# Fitting an antibody to a streptococcal Mga domain

An aspartate on one of the target's helices meets both chains of the starting antibody, with tyrosines against it and a lysine pairing with its charge. The target is the M protein trans-acting positive regulator (MGA) HTH domain protein of Streptococcus ictaluri. Every structure and binding effect described here is computed, not measured.

Target sequence: MKIDHLMTKDRSAQYQMMRSLHKVKNGLALKDLMTQLKLSKVTLIKYIDQLNHLFKDKEIVACLSSDEDSLYLEMSTYLSWTSIQSLLLEDSLSYQNE

Starting antibody Fv: VH: DVQLQESGPSLVKPSQTLSLTCSVTGDSITSDSWSWIRKFPGNRLEYMGYVYSSGSTYYNPSLKSRISITRDTSKNQYYLDLNSVTTEDTATYYCANLYNDYWGQGTLVTVSA VL: DIVLTQSPATLSVTPGNSVSLSCRASQSVLDHVHWYQQKSHESPRLLIKYAWYLESGIPSRFRGRGRGTRFRLSINSVETEDFGMYFCQQDFRFPYTFGGGTKLEIK

Here is the predicted structure of the unmutated complex.
């Protein structure tokens, strides 16, 4: 909850997506994520795309993928959750500085 | 209403540098990734490289050190420089933001003596 | 580099019939394959994101399927406006690559 107050609305939702996915091994249903986060499918796909782009640019060994029903997170075993959390916070603060 | 427009010479001599400008209106080039893509005769597409919001650049290894992508954020423009061109560099060049499916109309550049 | 192999190279079809286009990756790209259409004298247009997600404004007769190394784009009841080039593109691993394309033409 505290970290959510340091982020933009979009980044806060993406943080919650990543946190939920990190806690599970077999992915999460897209419909459940949409309900939990109060997102349209269009917005969910946009957030997935933004996160994948961010990971590639920052050379973070992680990616999101889907089989149309569920969303999956794959990350390097050497990548910590703290690194993901810091990435999302840093990018949010940079975005706000305009 | 985002628009991308390529500009530059349509004819370049071999061994020279091909230089193109992409002018972007309706969105800031300081967000997302902004790419150069070319289409050869015969309809083959090649992803040349991109500049990310941070200003970091990523280049297709097939172009080795011949390629440079730069930007001028005050003009909201980004640029392609391709050095030491040959006739094999003849193509239609697109600037694009694949993240949002923004494309310029493309500009044909012919490399010929 | 990840090679995307599209087949067939050319597909001749009578309007109203359905078609399926193939894209095969040289290694797994998960669902990170996107489909583009390019008509004559136009810029490419995104049809399908992430193998299966239909882009806004694209007719529902287009459908994407696939994961891993094998992907298909289906067009149910081809319309005259659908003729042109179709490309698959991967953005799983840089350098990003396009398939060689499939030309959809009138029979």
């Amino acid at each position: 909850m505290k970290i959510d107050h340091l982020m933009t609305k979009d980044r806060s939702a993406q943080y919650q997506m990543m946190r939920s996915l990190h806690k599970v091994k077999n992915g999460l249903a897209l419909k459940d994520l949409m309900t939990q986060l109060k997102l349209s499918k269009v917005t969910l796909i946009k957030y997935i795309d933004q996160l994948n782009h961010l990971f590639k640019d920052k050379e973070i060994v992680a990616c999101l993928s889907s089989d149309e029903d569920s969303l999956y997170l794959e990350m390097s075993t050497y990548l910590s959750w703290t690194s993901i959390q810091s990435l999302l916070l840093e990018d949010s603060l940079s975005y706000q500085n305009e | 209403d985002v628009q991308l427009q390529e500009s530059g010479p349509s004819l370049v001599k071999p061994s020279q540098t091909l230089s193109l400008t992409c002018s972007v209106t309706g969105d800031s080039i300081t967000s997302d990734s902004w790419s150069w893509i070319r289409k050869f005769p015969g309809n083959r597409l090649e992803y040349m490289g991109y500049v990310y919001s941070s200003g970091s650049t990523y280049y297709n290894p097939s172009l080795k050190s011949r390629i440079s992508i730069t930007r001028d954020t005050s003009k909201n423009q980004y640029y392609l420089d391709l050095n030491s061109v040959t006739t094999e560099d003849t193509a239609t060049y697109y600037c694009a933001n694949l993240y949002n499916d923004y494309w310029g109309q493309g500009t044909l550049v012919t490399v010929s003596a | 580099d990840i090679v995307l192999t599209q087949s067939p190279a050319t597909l001749s079809v009578t309007p109203g019939n359905s078609v399926s286009l193939s894209c095969r990756a040289s290694q797994s790209v998960l669902d990170h394959v996107h489909w583009y259409q390019q008509k004559s004298h136009e810029s490419p247009r995104l049809l399908i994101k992430y193998a299966w997600y239909l882009e806004s404004g694209i007719p529902s007769r287009f459908r994407g399927r696939g994961r891993g190394t094998r992907f298909r784009l289906s067009i149910n009841s081809v319309e005259t406006e659908d003729f042109g080039m179709y490309f698959c593109q991967q953005d799983f691993r840089f350098p990003y690559t396009f398939g060689g394309g499939t030309k959809l033409e009138i029979k």

That aspartate is target D49. Numbering runs sequentially along each chain, and antibody residues are marked heavy or light. Each candidate is built on and compared with the current lead, initially the starting design.

## 1. Light L30I, Y50Q and F92L

Problem: Light L30 rests on target S65 and E74, light Y50 hydrogen-bonds to target D49 and N52, and light F92 grazes target C63. What do L30I, Y50Q and F92L do?

Solution: They are predicted to be very damaging, and no reliable pose emerges. Glutamine can hydrogen-bond, but may lack tyrosine's reach and packing surface.

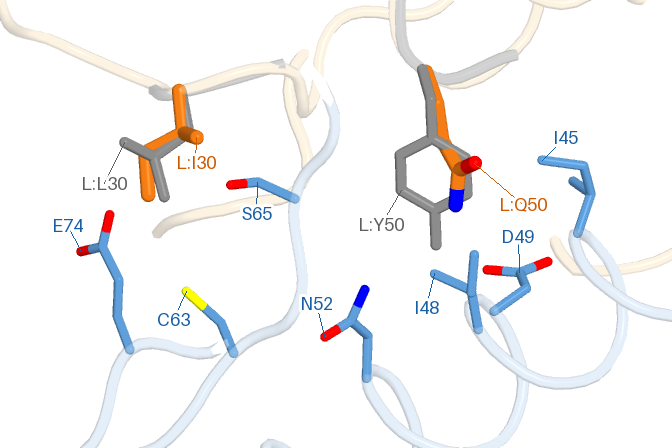
Light L30I and Y50Q overlaid on the lead's pose near target D49, N52, S65 and E74, with old side chains gray, new ones orange and target residues blue. These views use one predicted model apiece and draw its polar contacts as dashes; some don't hold up in repeat predictions, and the text doesn't count them.

## 2. Heavy Y58H and Y99H

Problem: Heavy Y58 brushes target E59, while heavy Y99 lies against target D49 and Q50. Can histidine serve at both?

Solution: A much weaker binder is expected. Heavy H58 packs against target E59 and heavy H99 adds a hydrogen bond to target D49, but the pose shifts. The smaller rings may not support the original fit.

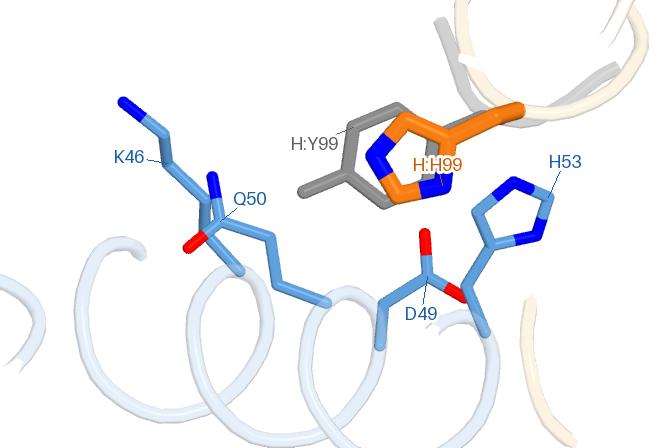
Heavy Y99H beside target D49, Q50 and H53.

## 3. Light L30Y and Y53W

Problem: Light L30 contacts target S65 and E74, and light Y53 contacts target I45. How do the larger L30Y and Y53W fare?

Solution: The pair is predicted to be damaging. Light W53 adds contact with target K41, but light Y30 loses target E74, perhaps because its rigid ring fits less well than leucine.

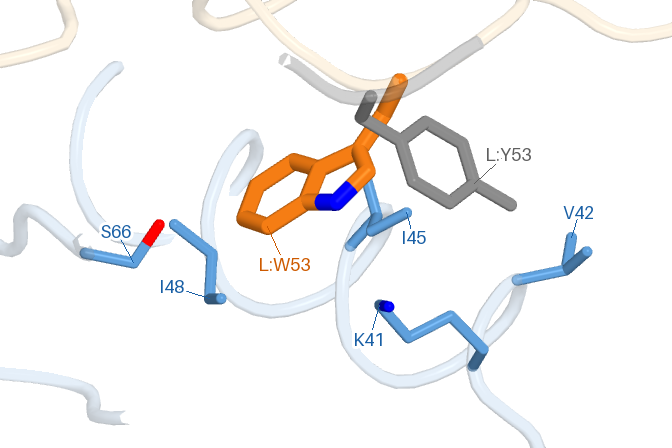
Light Y53W beside target K41, V42 and I45.

## 4. Heavy Y58V and light L30R

Problem: Heavy Y58V shortens a residue skimming target E59, and light L30R puts a positive charge where leucine meets target S65 and E74. What follows?

Solution: Binding is expected to be far weaker, with no dependable placement. Arginine could in principle pair with target E74, but leucine's compact shape may matter more.

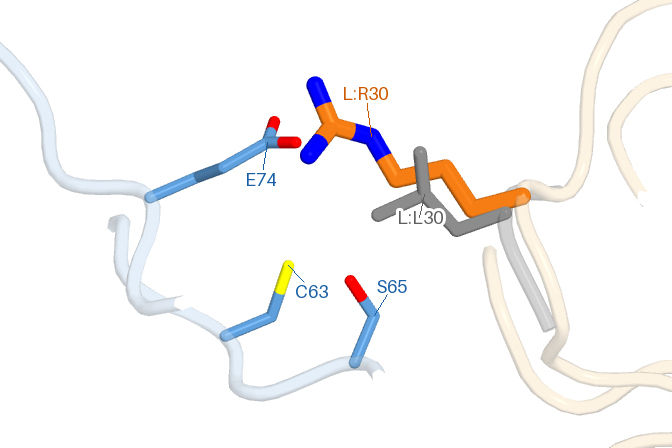
Light L30R overlaid on the lead's pose near target S65 and E74.

## 5. Heavy S33N and light D31Y

Problem: Heavy S33 lightly touches target H53. Light D31 sits against target S65 and hydrogen-bonds to the backbone of target S66. How do heavy S33N and light D31Y compare?

Solution: These replacements are predicted to be severely damaging, leaving the pose uncertain. A bulky tyrosine probably cannot reproduce aspartate's close approach to the backbone.

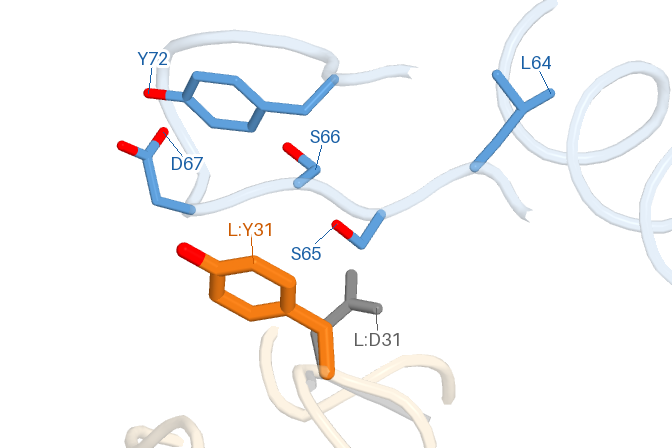
Light D31Y overlaid on the lead's pose near target S65 and S66.

## 6. Heavy Y52H and Y99N, light W52Q

Problem: Heavy Y52 covers target D57, heavy Y99 covers target D49 and Q50, and light W52 covers target E68. Do heavy Y52H, heavy Y99N and light W52Q suit these polar partners?

Solution: The candidate is expected to bind much more weakly and has no trustworthy pose. Even polar partners may need broad rings to pack against.

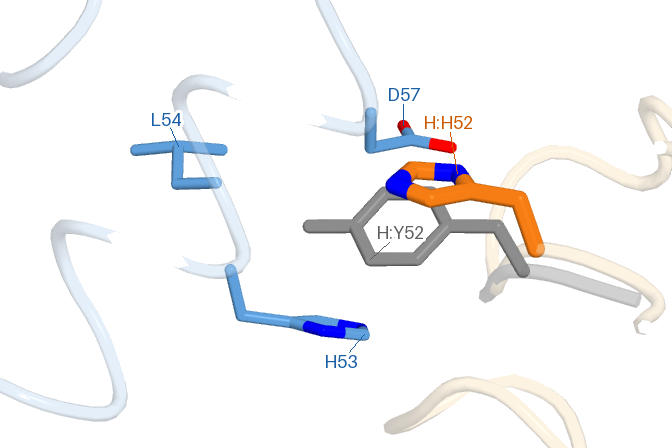
Heavy Y52H overlaid on the lead's pose near target H53 and D57.

## 7. Light H32M and F92Y

Problem: Light H32 hydrogen-bonds to the backbone of target L64, and light F92 grazes target C63. What about H32M with F92Y?

Solution: The prediction is strongly damaging, with no settled complex. Methionine lacks histidine's ring nitrogens, so a lost backbone bond is a plausible cause.

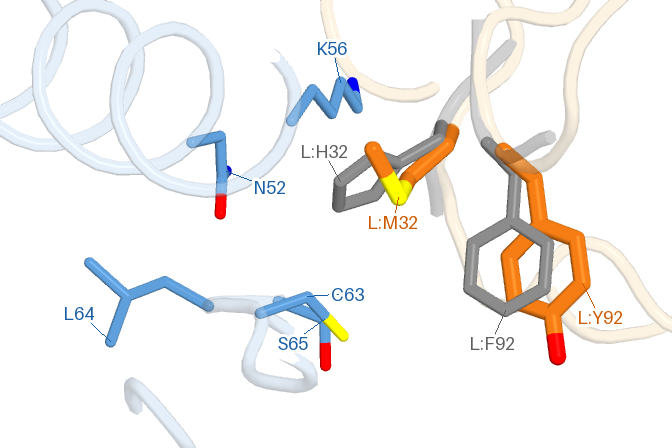
Light H32M and F92Y overlaid on the lead's pose near target C63 and L64.

## 8. Heavy S56N, light Y50I and D91T

Problem: Heavy S56 has no steady partner, light Y50 bonds to target D49 and N52, and light D91 forms a salt bridge with target K56. What do heavy S56N, light Y50I and light D91T bring?

Solution: A far weaker binder is expected, and its position is unresolved. Removing both a hydroxyl and a negative charge probably costs important polar pairings.

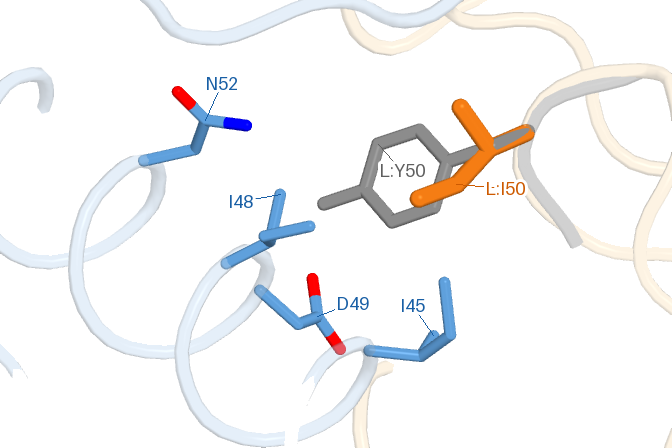
Light Y50I overlaid on the lead's pose near target D49 and N52.

## 9. Heavy Y58F and Y99H

Problem: Heavy Y58F takes the hydroxyl from a ring brushing target E59, while heavy Y99H changes the ring on target D49 and Q50. How does this pairing do?

Solution: It is predicted to be very damaging and yields no reliable pose. Sharing Y99H with candidate 2 makes that replacement suspect, though both also alter heavy Y58.

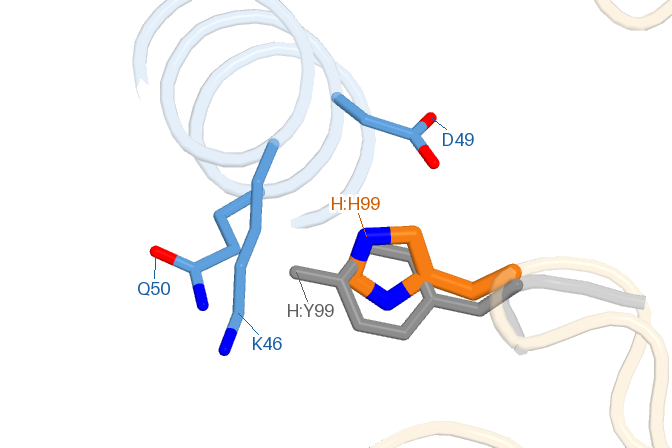
Heavy Y99H overlaid on the lead's pose near target D49 and Q50.

## 10. Heavy Y99R and light Y50F

Problem: Both tyrosines pack against target D49, and light Y50 also hydrogen-bonds to it and target N52. What happens with heavy Y99R and light Y50F?

Solution: Expected binding falls sharply, and the pose is uncertain. Phenylalanine cannot make the hydroxyl's bonds, and arginine's charge apparently offers no rescue.

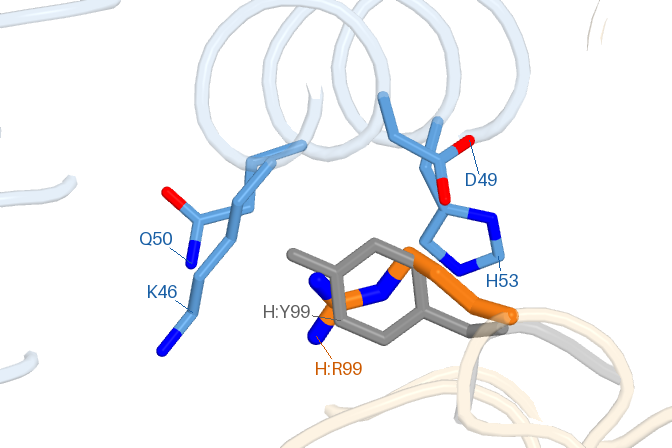
Heavy Y99R overlaid on the lead's pose near target D49, Q50 and H53.

## 11. Light V33L and Y53F

Problem: Light V33 makes no lasting target contact, and light Y53 leans on target I45. What do V33L and Y53F change?

Solution: They are predicted to be advantageous, and this becomes the current lead. Light F53 touches target V42 as well as I45, and light W52 gains target K41. A nonpolar side chain probably suits this greasy patch, although light L33, still without a target contact, could help indirectly.

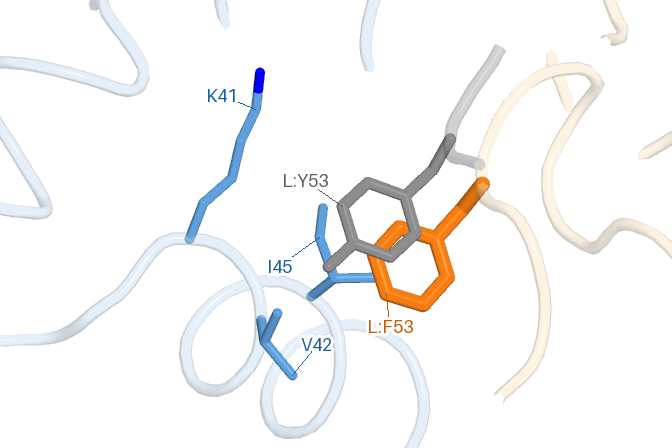
Light Y53F beside target K41, V42 and I45.

## 12. Heavy S53N and light D31G

Problem: In the new lead, heavy S53 hydrogen-bonds to target D57, and light D31 to the backbone of target S66. How do heavy S53N and light D31G fare?

Solution: This is expected to be a much weaker binder. Those bonds vanish and the pose moves, with heavy S33 also releasing target D57. The original short polar side chains probably hold the antibody in register.

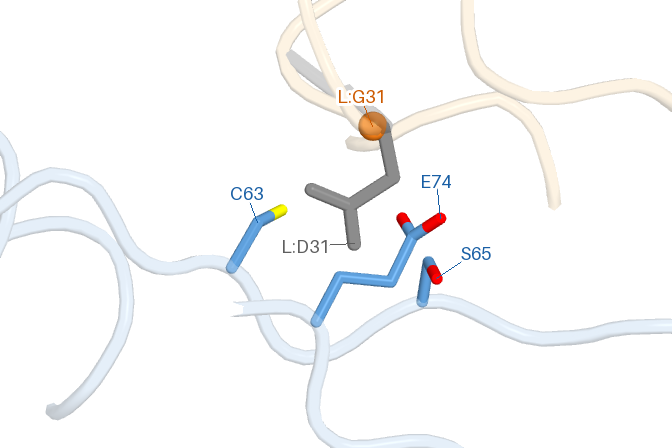
Light D31G near target C63, S65 and E74, with the old binder overlaid on the new pose.

## 13. Heavy Y52E and Y99N

Problem: Heavy Y52 now lies on target D57 and E59, and heavy Y99 on target D49, Q50 and H53. What is the effect of Y52E and Y99N?

Solution: The effect is predicted to be highly damaging, with no credible pose. Both rings are gone, and glutamate may be repelled by the two acids nearby.

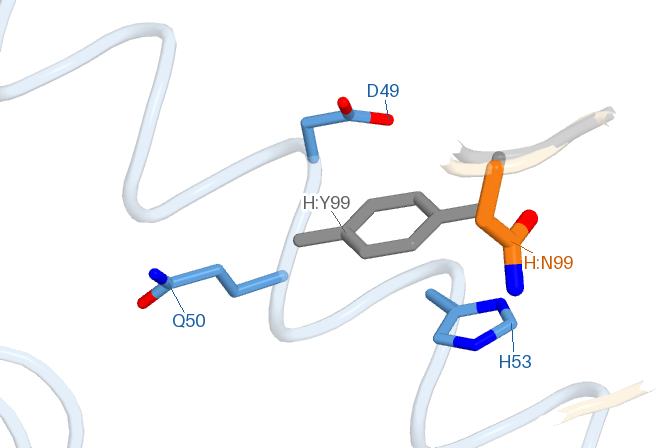
Heavy Y99N overlaid on the lead's pose near target D49, Q50 and H53.

## 14. Heavy D32E, light D91N and F92Y

Problem: Heavy D32 hydrogen-bonds to target H53, light D91 pairs with target K56, and light F92 skims target C63. How do the chemically similar heavy D32E, light D91N and light F92Y perform?

Solution: Far weaker binding is expected, and placement is unreliable. Asparagine cannot form the salt bridge, while glutamate may overreach the histidine.

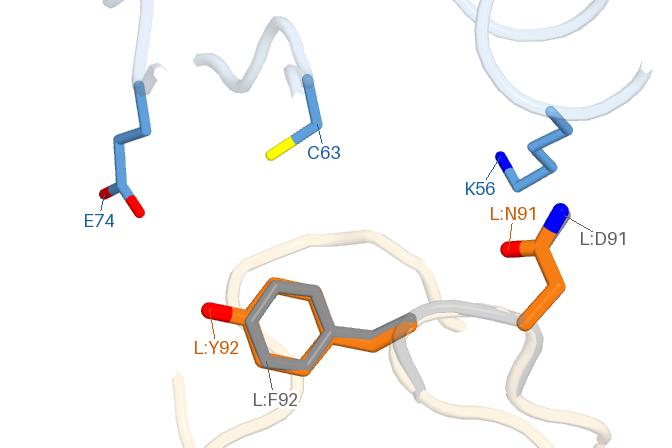
Light D91N and F92Y overlaid on the lead's pose near target K56 and C63.

## 15. Heavy S31N and D32Y, light L33V

Problem: Heavy S31 and light L33 lack steady partners, whereas heavy D32 bonds to target H53. What comes of heavy S31N, heavy D32Y and the reversion light L33V?

Solution: The set is predicted to be very damaging. Heavy Y32 loses the bond, a possible cause. Light R67 also leaves target D67, and light Y96 leaves target K56.

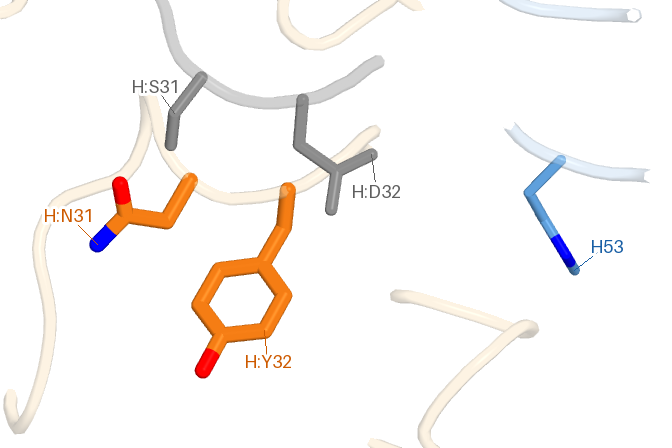
Heavy D32Y and S31N near target H53.

## 16. Heavy S53T and Y99N

Problem: Heavy S53 bonds to target D57, and heavy Y99 spans target D49, Q50 and H53. Can S53T and Y99N fill these roles?

Solution: A much weaker binder is expected. Heavy T53 loses target D57, while heavy N99 hydrogen-bonds to target H53 but gives up D49 and Q50. The new bond seems a poor trade for what is lost.

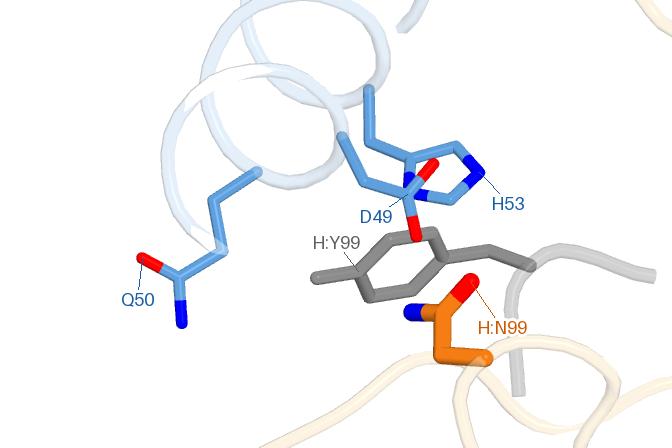
Heavy Y99N beside target D49, Q50 and H53.

## 17. Heavy S56N, light F53V and F94L

Problem: Heavy S56 now grazes target E59, light F53 rests on target V42 and I45, and light F94 has no steady partner. What do heavy S56N, light F53V and light F94L do?

Solution: A stronger binder is expected, and it becomes the current lead. Heavy N56 hydrogen-bonds to target E59, light V53 keeps only target I45, and light L94 stays out of contact. The new bond may help, but its contribution is not isolated.

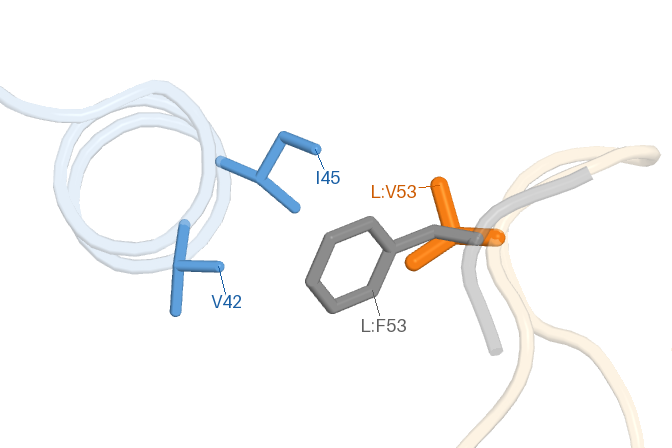
Light F53V beside target V42 and I45.

## 18. Heavy N56S and light Y50D

Problem: Heavy N56 bonds to target E59, and light Y50 to target D49 and N52. How does reverting with heavy N56S while adding light Y50D turn out?

Solution: It is predicted to be severely damaging, with no dependable pose. Earlier leads carried that serine, so suspicion falls on light D50, which lacks tyrosine's reach and may repel target D49.

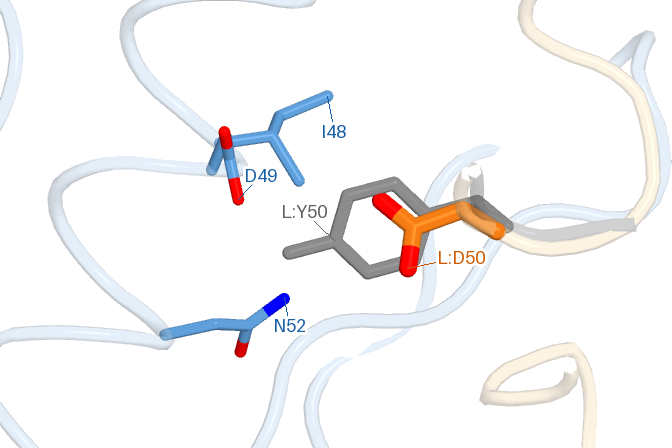
Light Y50D overlaid on the lead's pose near target D49 and N52.

## The resulting antibody

Candidate 17 is the best overall, carrying heavy S56N and light V33L, Y53V and F94L. It is expected to be a far stronger binder than the start, and its interface is modelled with confidence.

Final sequence: VH: DVQLQESGPSLVKPSQTLSLTCSVTGDSITSDSWSWIRKFPGNRLEYMGYVYSSGNTYYNPSLKSRISITRDTSKNQYYLDLNSVTTEDTATYYCANLYNDYWGQGTLVTVSA VL: DIVLTQSPATLSVTPGNSVSLSCRASQSVLDHLHWYQQKSHESPRLLIKYAWVLESGIPSRFRGRGRGTRFRLSINSVETEDFGMYFCQQDFRLPYTFGGGTKLEIK

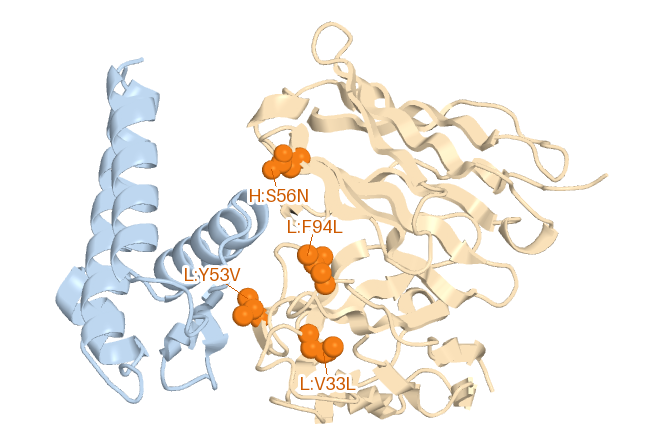
The final complex, with the target pale blue, the antibody pale orange and side chains that differ from the start as orange spheres.

## What this target wants

Replacements always came in groups, so individual preferences are inferences. The predictions favor tyrosines at light 50 and heavy 99 around target D49, with light K49 supplying the opposite charge. They favor heavy Y52 over target D57 and E59, flanked by the hydrogen-bonding heavy S33, S53 and N56, and aspartates at heavy 32 and light 91 facing target H53 and K56.

Along the target's strand, they favor leucine at light 30 for packing, and light D31, H32 and R67 for backbone hydrogen bonds. Near target I45, light W52 provides a broad surface, and light 53 appears to suit phenylalanine or valine.

The predictions argue against replacing the central tyrosines, placing acids beside the target's acids, or altering short polar residues that already have a partner, even with close chemical relatives.